# Changing a nanobody against a tRNA_anti-like protein

The target is a tRNA_anti-like protein from a Saprospiraceae bacterium.

Target sequence: MKKILTFGLLIALLAGIYGYFQWNKPHKDTSKISADVVLDANDLLHAFESDESKANTQYLDKVIKVNGIIKQVENNESGKITLILATDGEMSSITCNFEPPAAKGLTQLRQGQQISIKGLCSGALMDDLMGNTVVLDRCSLAQK

Starting nanobody, numbered sequentially along the chain: EVQLVESGGGLVQAGGSLRLSCVASGITLEGNILAWYRQPPGNERDWVATIIDSSTFYADSVKGRFTVSRDNAKNTLYLQMNSLEPEDTATYYCWDQDYDIWGQGTLVTVSS

A model of the two together, with the target as the first chain:
């Protein structure tokens, strides 16, 4: 009786401690997460342009490793960095958002450089006037 | 010795064309990621174009006017520049990303 109740209380305490840390865990980049999918920037964008509903089924909320050419480096407030990867469309791109810890590791990057990036796919922004972009969040540098 | 040597620069009138060459020695360009950059007078070095295998990528300012290509038999990277504008005036550099080496540059001047 006492052993079972004591063991149950310990399990409940550990579950509560675990839940507290999971709730208060700072946003982590994707550096320690295996990619679910690996593809080139053009293939990723074309999938969304071809059939957005199907592409969401395949890629939304997945960790993607994307290979692409840096078109633009944007330094945002609070130490965040956005990398825009080139695609073959005139107004199309892959938008890769880096949080401050991972953004600090982005040294010696230049436009026109080929790079591998791992990030969580948040979907696409599709606009006939502003262009199309697939958004990856919590990005990190990846190995080729 | 490993080096990249650009050539083909010069003076040209607006609307004209030039073809730049970048010849590699001591390395093979085939299979490498290659790019053109340019540095306008008094400004930072800007990206122009990148070629990976048969895929090409361009800065927005040159898209539709410039073409990057590679001749693996001649170990040479090319930049065909058409419809040149005074804003294209710069020293043009080739870059091999795999070896992280640059050429010494070739000057292009576009007169109005």
């Amino acid at each position: 009786m006492k052993k079972i109740l004591t063991f149950g209380l310990l399990i409940a305490l550990l579950a509560g401690i675990y839940g507290y840390f999971q709730w208060n865990k700072p946003h982590k980049d994707t550096s320690k997460i295996s990619a679910d999918v690996v593809l080139d920037a053009n293939d990723l964008l074309h999938a969304f342009e071809s059939d957005e509903s199907k592409a969401n089924t395949q890629y939304l909320d997945k960790v993607i490793k994307v290979n692409g050419i840096i078109k633009q480096v944007e330094n945002n407030e609070s130490g965040k960095i956005t990398l825009i990867l080139a695609t073959d469309g005139e107004m199309s791109s892959i938008t890769c958002n880096f949080e401050p810890p991972a953004a600090k590791g982005l040294t010696q990057l230049r436009q026109g450089q080929q790079i591998s990036i791992k990030g969580l796919c948040s979907g696409a922004l599709m606009d006939d006037l502003m262009g199309n972009t697939v958004v990856l969040d919590r990005c990190s540098l990846a190995q080729k | 010795e490993v080096q990249l040597v650009e050539s083909g620069g010069g003076l040209v009138q607006a609307g004209g064309s030039l073809r730049l060459s970048c010849v590699a020695s001591g390395i093979t360009l085939e299979g490498n990621i290659l790019a053109w950059y340019r540095q306008p007078p008094g400004n930072e070095r800007d990206w122009v174009a990148t070629i990976i295998d048969s895929s090409t990528f361009y800065a927005d300012s040159v898209k539709g006017r410039f073409t990057v290509s590679r001749d693996n038999a001649k170990n040479t990277l090319y930049l065909q520049m058409n419809s040149l504008e005074p804003e294209d005036t710069a020293t043009y550099y080739c870059w091999d990303q795999d070896y992280d080496i640059w050429g010494q540059g070739t000057l292009v001047t576009v007169s109005s």

All structures here are computed, and every verdict on binding is a prediction drawn from a modeled interface rather than a measurement.

## Round 1: T to A at position 50

Is T to A at position 50 predicted to enhance affinity, reduce it, or be neutral?

It reduces predicted affinity sharply. In the baseline, the best design so far, the binder's T50 sits in CDR2 and hydrogen-bonds to the backbone of target G112, on a strand. Alanine has no hydroxyl to make that bond, which may be why the variant cannot be placed reliably on the target.

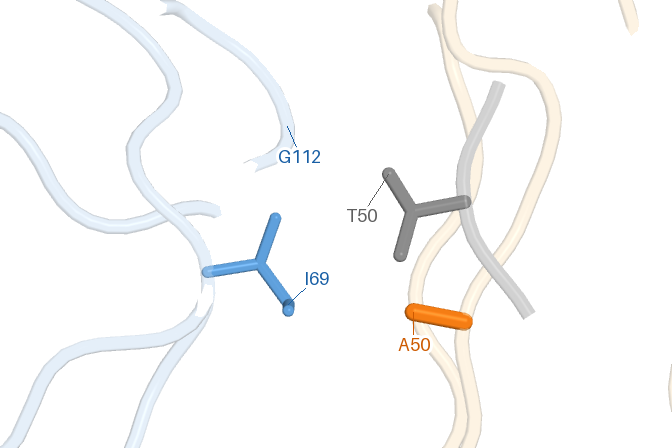
T to A at position 50 near target I69 and G112, with the old side chain gray, the new one orange and target residues blue. Each close-up shows one of several predicted models, with close polar atoms joined by dashes; only those that persist from model to model count as bonds in the text.

## Round 2: T to I at position 50

Is predicted binding lost with T to I at position 50?

Yes, it declines steeply, and no dependable binding arrangement emerges. Isoleucine keeps threonine's branched shape but is larger and entirely nonpolar. Branching alone apparently cannot replace the bond to target G112.

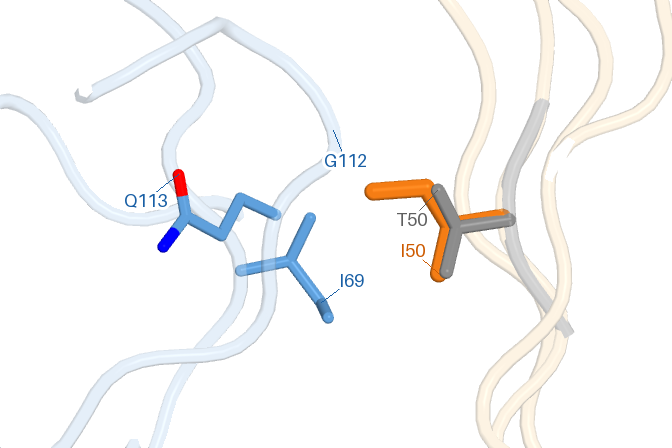
T to I at position 50, laid onto the baseline's pose, with target I69, G112 and Q113.

## Round 3: I to F at position 33

Is predicted binding worse or better with I to F at position 33?

Much worse. The binder's I33, in CDR1, rests against target Q114. With phenylalanine the modeled complex becomes uncertain, so a rigid aromatic ring may be too bulky for this spot.

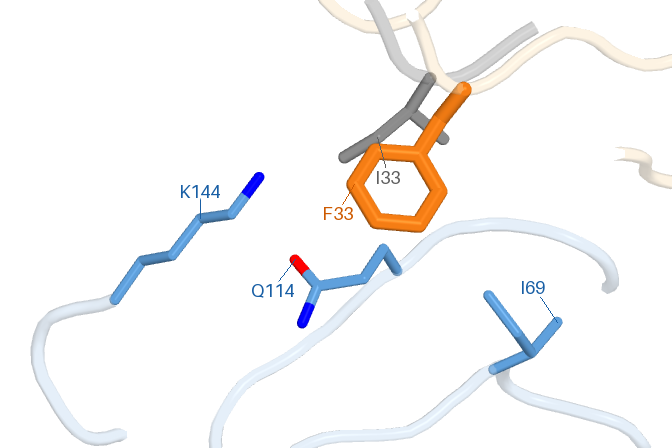
I to F at position 33, with target I69, Q114 and K144.

## Round 4: I to F at position 52

Does I to F at position 52 make the nanobody a weaker binder in the model?

No, predicted binding is about unchanged. The binder's I52, in CDR2, touches target I69 and Q114, while phenylalanine keeps only Q114. Elsewhere, binder T50 picks up target I69 and binder F57 reaches target A86, perhaps offsetting the loss. The baseline keeps I52.

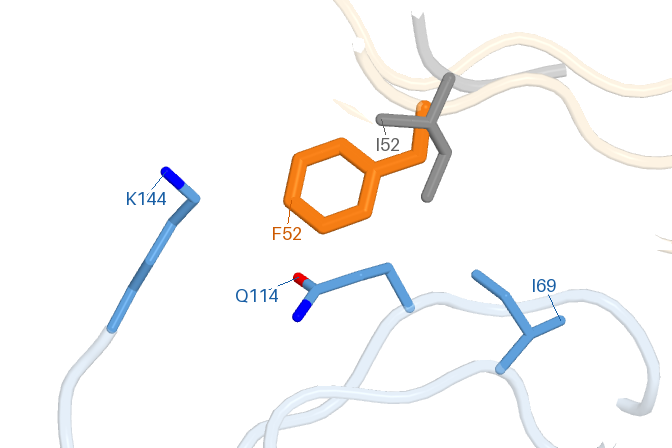
I to F at position 52, with target I69, Q114 and K144.

## Round 5: I to N at position 33

Does I to N at position 33 count as affinity-enhancing, affinity-reducing or neutral in the prediction?

Affinity-reducing. Where isoleucine sits against target Q114, asparagine only grazes Q114 and K144. Its polar amide probably offers a poorer packing surface. A new hydrogen bond from binder K63 to the backbone of target G89 does not make up the difference.

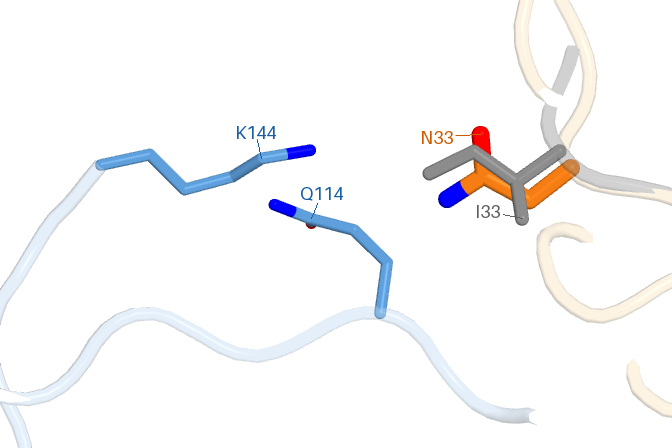
I to N at position 33, with target Q114 and K144.

## Round 6: W to D at position 95

Is modeled binding lost with W to D at position 95?

Yes, it falls a long way. The binder's W95, in CDR3, lies against target R110 and Q113. Aspartate trades that packing for a salt bridge with R110. Binder Y37 also loses its packing with R110, and binder Q97 its packing with target Q113 and Q114.

Q97 gains a hydrogen bond to the target's G112 backbone, and binder F57 meets target A86. Even so, the broad ring seems worth more than the charge pair, possibly because it also supports neighboring contacts.

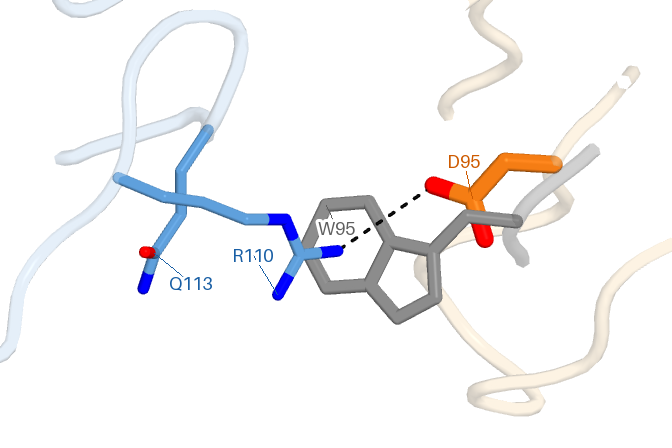
W to D at position 95, with target R110 and Q113.

## Round 7: T to H at position 50

Is binding expected to be worse or better with T to H at position 50?

Far worse, with no trustworthy placement on the target. Histidine can form hydrogen bonds, but its ring holds the polar atoms farther out than threonine's hydroxyl. It probably cannot reproduce the close approach to the target's G112 backbone.

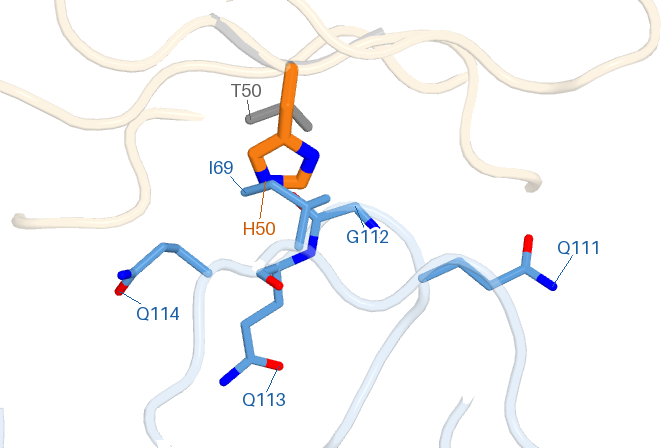
T to H at position 50, laid onto the baseline's pose, with target I69 and Q111 through Q114.

## Round 8: T to M at position 50

Does T to M at position 50 weaken predicted binding?

Yes, greatly, and the model settles on no convincing complex. Methionine is flexible, but it is long and lacks a hydroxyl for target G112. Flexibility does not appear to compensate.

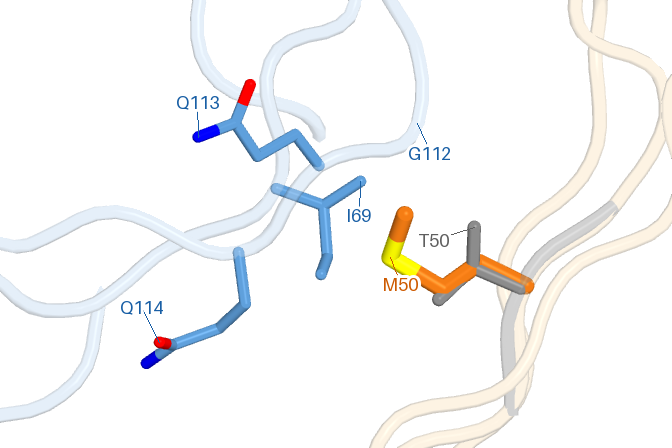
T to M at position 50, laid onto the baseline's pose, with target I69, G112, Q113 and Q114.

## Round 9: I to T at position 33

How does the prediction classify I to T at position 33: affinity-enhancing, affinity-reducing or neutral?

Affinity-enhancing, and this variant becomes the baseline. Threonine keeps the contact with target Q114, and binder T50 now also leans on target I69. That extra contact appears in round 4 without a benefit, so it is an incomplete explanation. Threonine may suit polar Q114 because it adds a hydroxyl while retaining the branching next to the backbone that asparagine and phenylalanine lack.

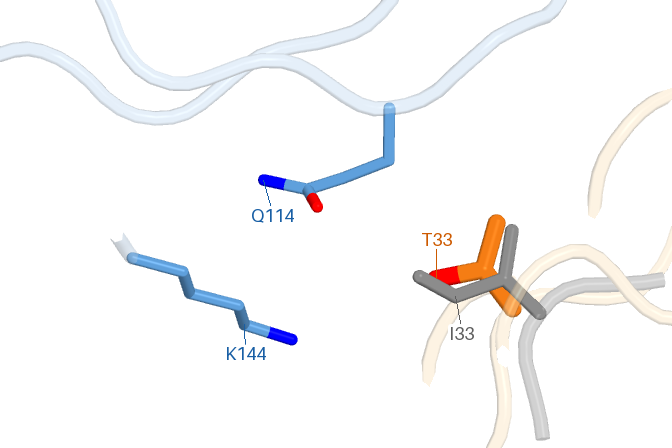
I to T at position 33, with target Q114 and K144.

## Round 10: T to I at position 50

With T33 in place, is predicted binding lost with T to I at position 50?

Yes, it again drops heavily. The baseline's T50 both touches target I69 and bonds to the G112 backbone. Isoleucine might seem a natural partner for nonpolar I69, yet the variant has no reliable position on the target.

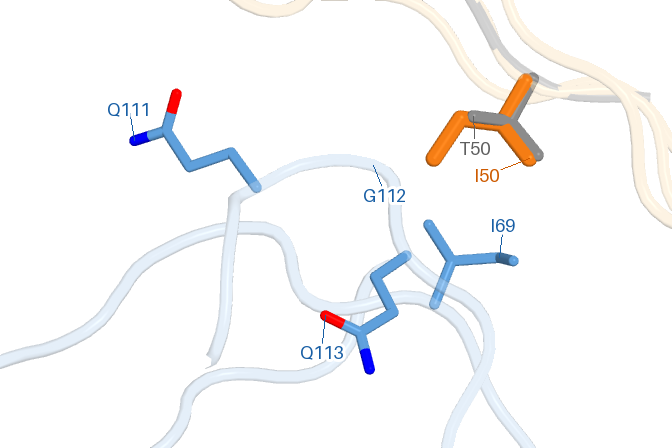
T to I at position 50, laid onto the baseline's pose, with target I69, Q111, G112 and Q113.

## Round 11: I to R at position 52

Is modeled binding worse or better with I to R at position 52?

Neither; it is essentially unchanged. Arginine keeps the contact with target Q114, gives up I69 and brings a positive charge near the target's positive K144. The contacts do not explain why this costs so little, though a flexible side chain may let solvent screen the charge. The baseline stays as it is.

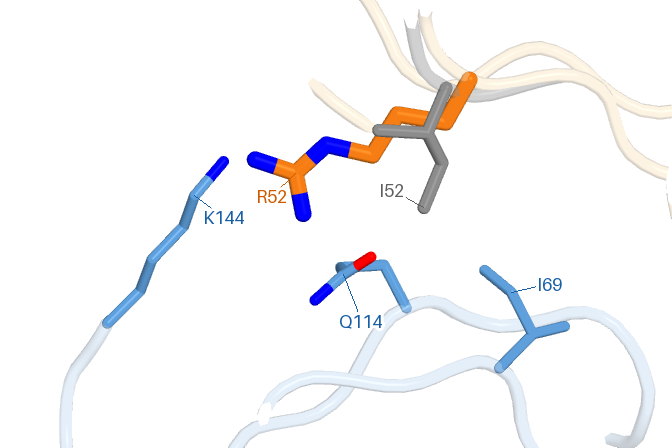
I to R at position 52, with target I69, Q114 and K144.

## Round 12: T to D at position 33

Does T to D at position 33 make the nanobody a weaker predicted binder?

Yes, much weaker. Aspartate still touches target Q114 and even adds a salt bridge with K144, so the contacts alone do not account for the fall. One possibility is that stripping water from the carboxylate costs more than the bridge returns. Like asparagine, it also lacks threonine's branching next to the backbone.

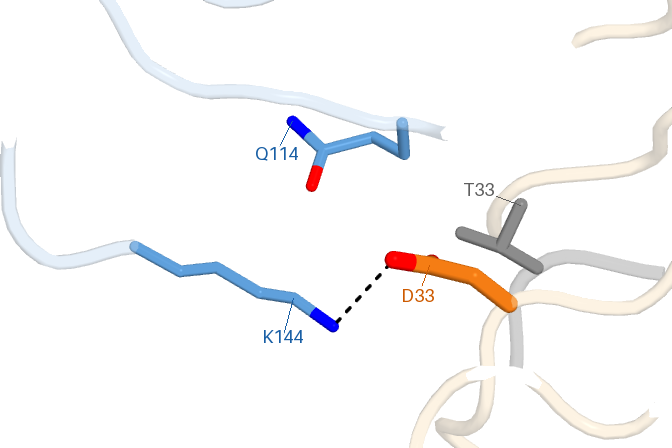
T to D at position 33, with target Q114 and K144.

## Round 13: Q to L at position 97

Is Q to L at position 97 expected to enhance affinity, reduce it, or be neutral?

It reduces predicted affinity severely. The binder's Q97, in CDR3, lies along target Q113 and Q114 and hydrogen-bonds to the Q114 backbone. Leucine has similar bulk but no amide, and the modeled complex becomes unreliable. This stretch of strand likely needs a polar partner.

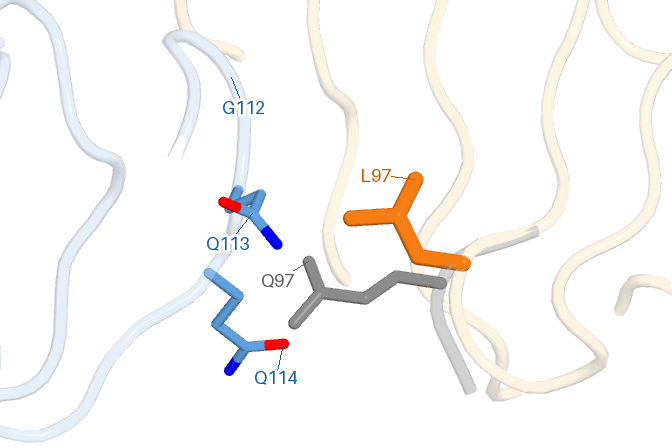
Q to L at position 97, with target G112, Q113 and Q114.

## Round 14: W to S at position 95

Is computed binding lost with W to S at position 95?

Yes, it declines markedly. Tryptophan covers target R110 and Q113, whereas serine makes no lasting contact. Binder T33 also lets go of target Q114, and binder Q97 loses its Q113 packing and its bond to the Q114 backbone. Binder W47 gains a contact with target K71, which is not enough. As with aspartate, removing the large ring seems to unsettle its neighbors.

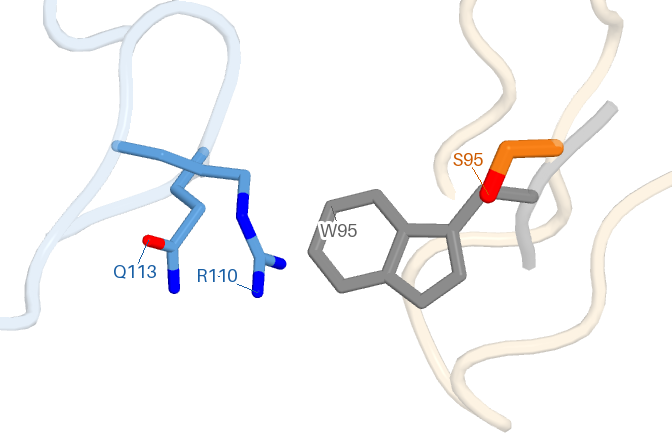
W to S at position 95, with target R110 and Q113.

## Round 15: T to H at position 50

On the T33 baseline, is predicted binding worse or better with T to H at position 50?

Much worse, once more without a credible binding arrangement. The change at position 33 does not appear to help histidine take over threonine's contacts with target I69 and G112.

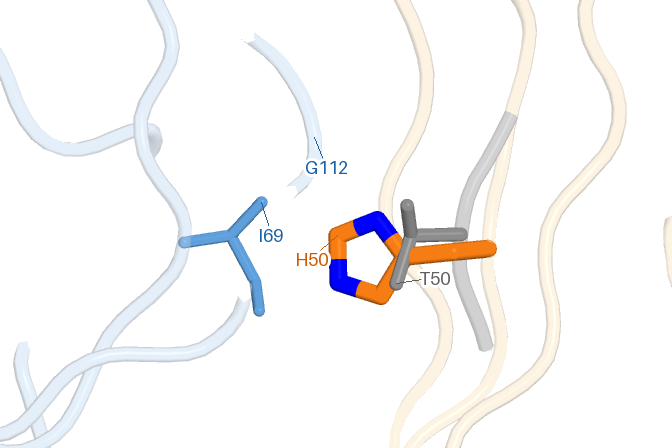
T to H at position 50, with target I69 and G112.

## Round 16: I to W at position 52

Does I to W at position 52 leave the nanobody a weaker binder in the prediction?

No, a stronger one, and the change joins T33 in the baseline. Tryptophan keeps isoleucine's contacts with target I69 and Q114 and spreads onto D40, N67 and G68, all on strands. Glycine has no side chain, so G68 may offer a flat place for the fused rings. Phenylalanine and arginine do not make these contacts, which suggests that the benefit comes from wider coverage and not simply from size or aromaticity.

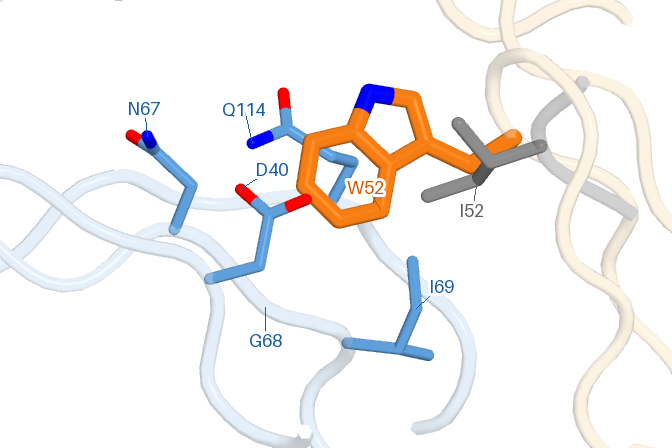
I to W at position 52, with target D40, N67, G68, I69 and Q114.

## Round 17: T to V at position 50

In the model, is T to V at position 50 affinity-enhancing, affinity-reducing or neutral?

Strongly affinity-reducing. Valine nearly matches threonine's shape, with a methyl in place of the hydroxyl. It fits against target I69 and G112, but the hydrogen bond to the G112 backbone is gone, and binder Y37 loses its packing with target Q111. Because size hardly changes, this is the clearest sign that the hydroxyl itself matters.

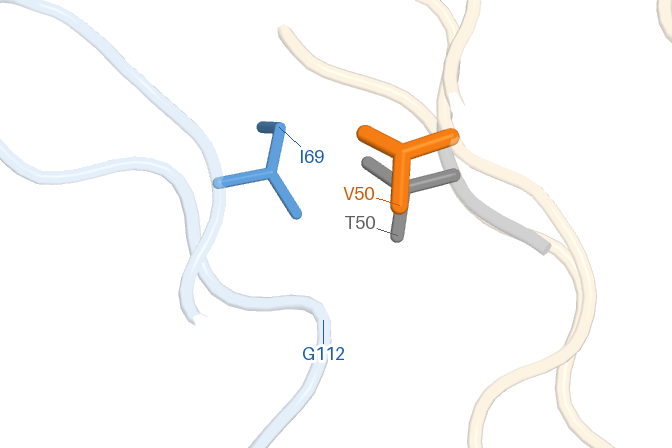
T to V at position 50, with target I69 and G112.

## The resulting design

The best design carries I to T at position 33 and I to W at position 52. Its predicted binding is far better than that of the starting nanobody, and its interface is modeled with confidence.

Final sequence: EVQLVESGGGLVQAGGSLRLSCVASGITLEGNTLAWYRQPPGNERDWVATIWDSSTFYADSVKGRFTVSRDNAKNTLYLQMNSLEPEDTATYYCWDQDYDIWGQGTLVTVSS

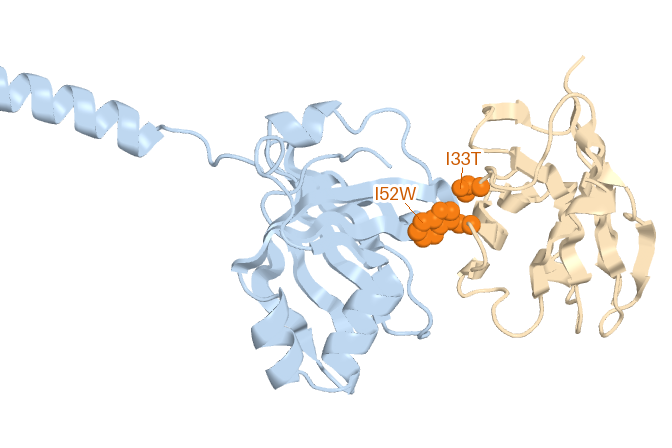
The whole final complex, with the target pale blue, the binder pale orange and the side chains that differ from the start as orange spheres.

## What this target wants from a binder

The predictions favor precise hydrogen bonds to the target's backbone, surrounded by broad aromatic packing. Keep the binder's T50 for target G112 and its Q97 for target Q114. Keep W95 across target R110 and Q113. At binder position 52, tryptophan does best, covering target D40, N67, G68, I69 and Q114. At position 33, small, branched, uncharged threonine is the preferred neighbor for Q114.

Other binder residues complete the modeled interface, although no round tests them. In the framework, Y37 meets target R110 and bonds to the Q111 backbone, W47 covers target I69, Q111 and G112, and D60 forms a salt bridge with target K71. In CDR2, F57 rests on target I69.

The predictions argue against replacing T50, even with similarly shaped valine, and against leucine at 97, small residues at 95, or phenylalanine, asparagine or aspartate at 33. A new salt bridge is no guarantee either: aspartate forms one at position 33 or 95, and predicted binding falls sharply in both cases.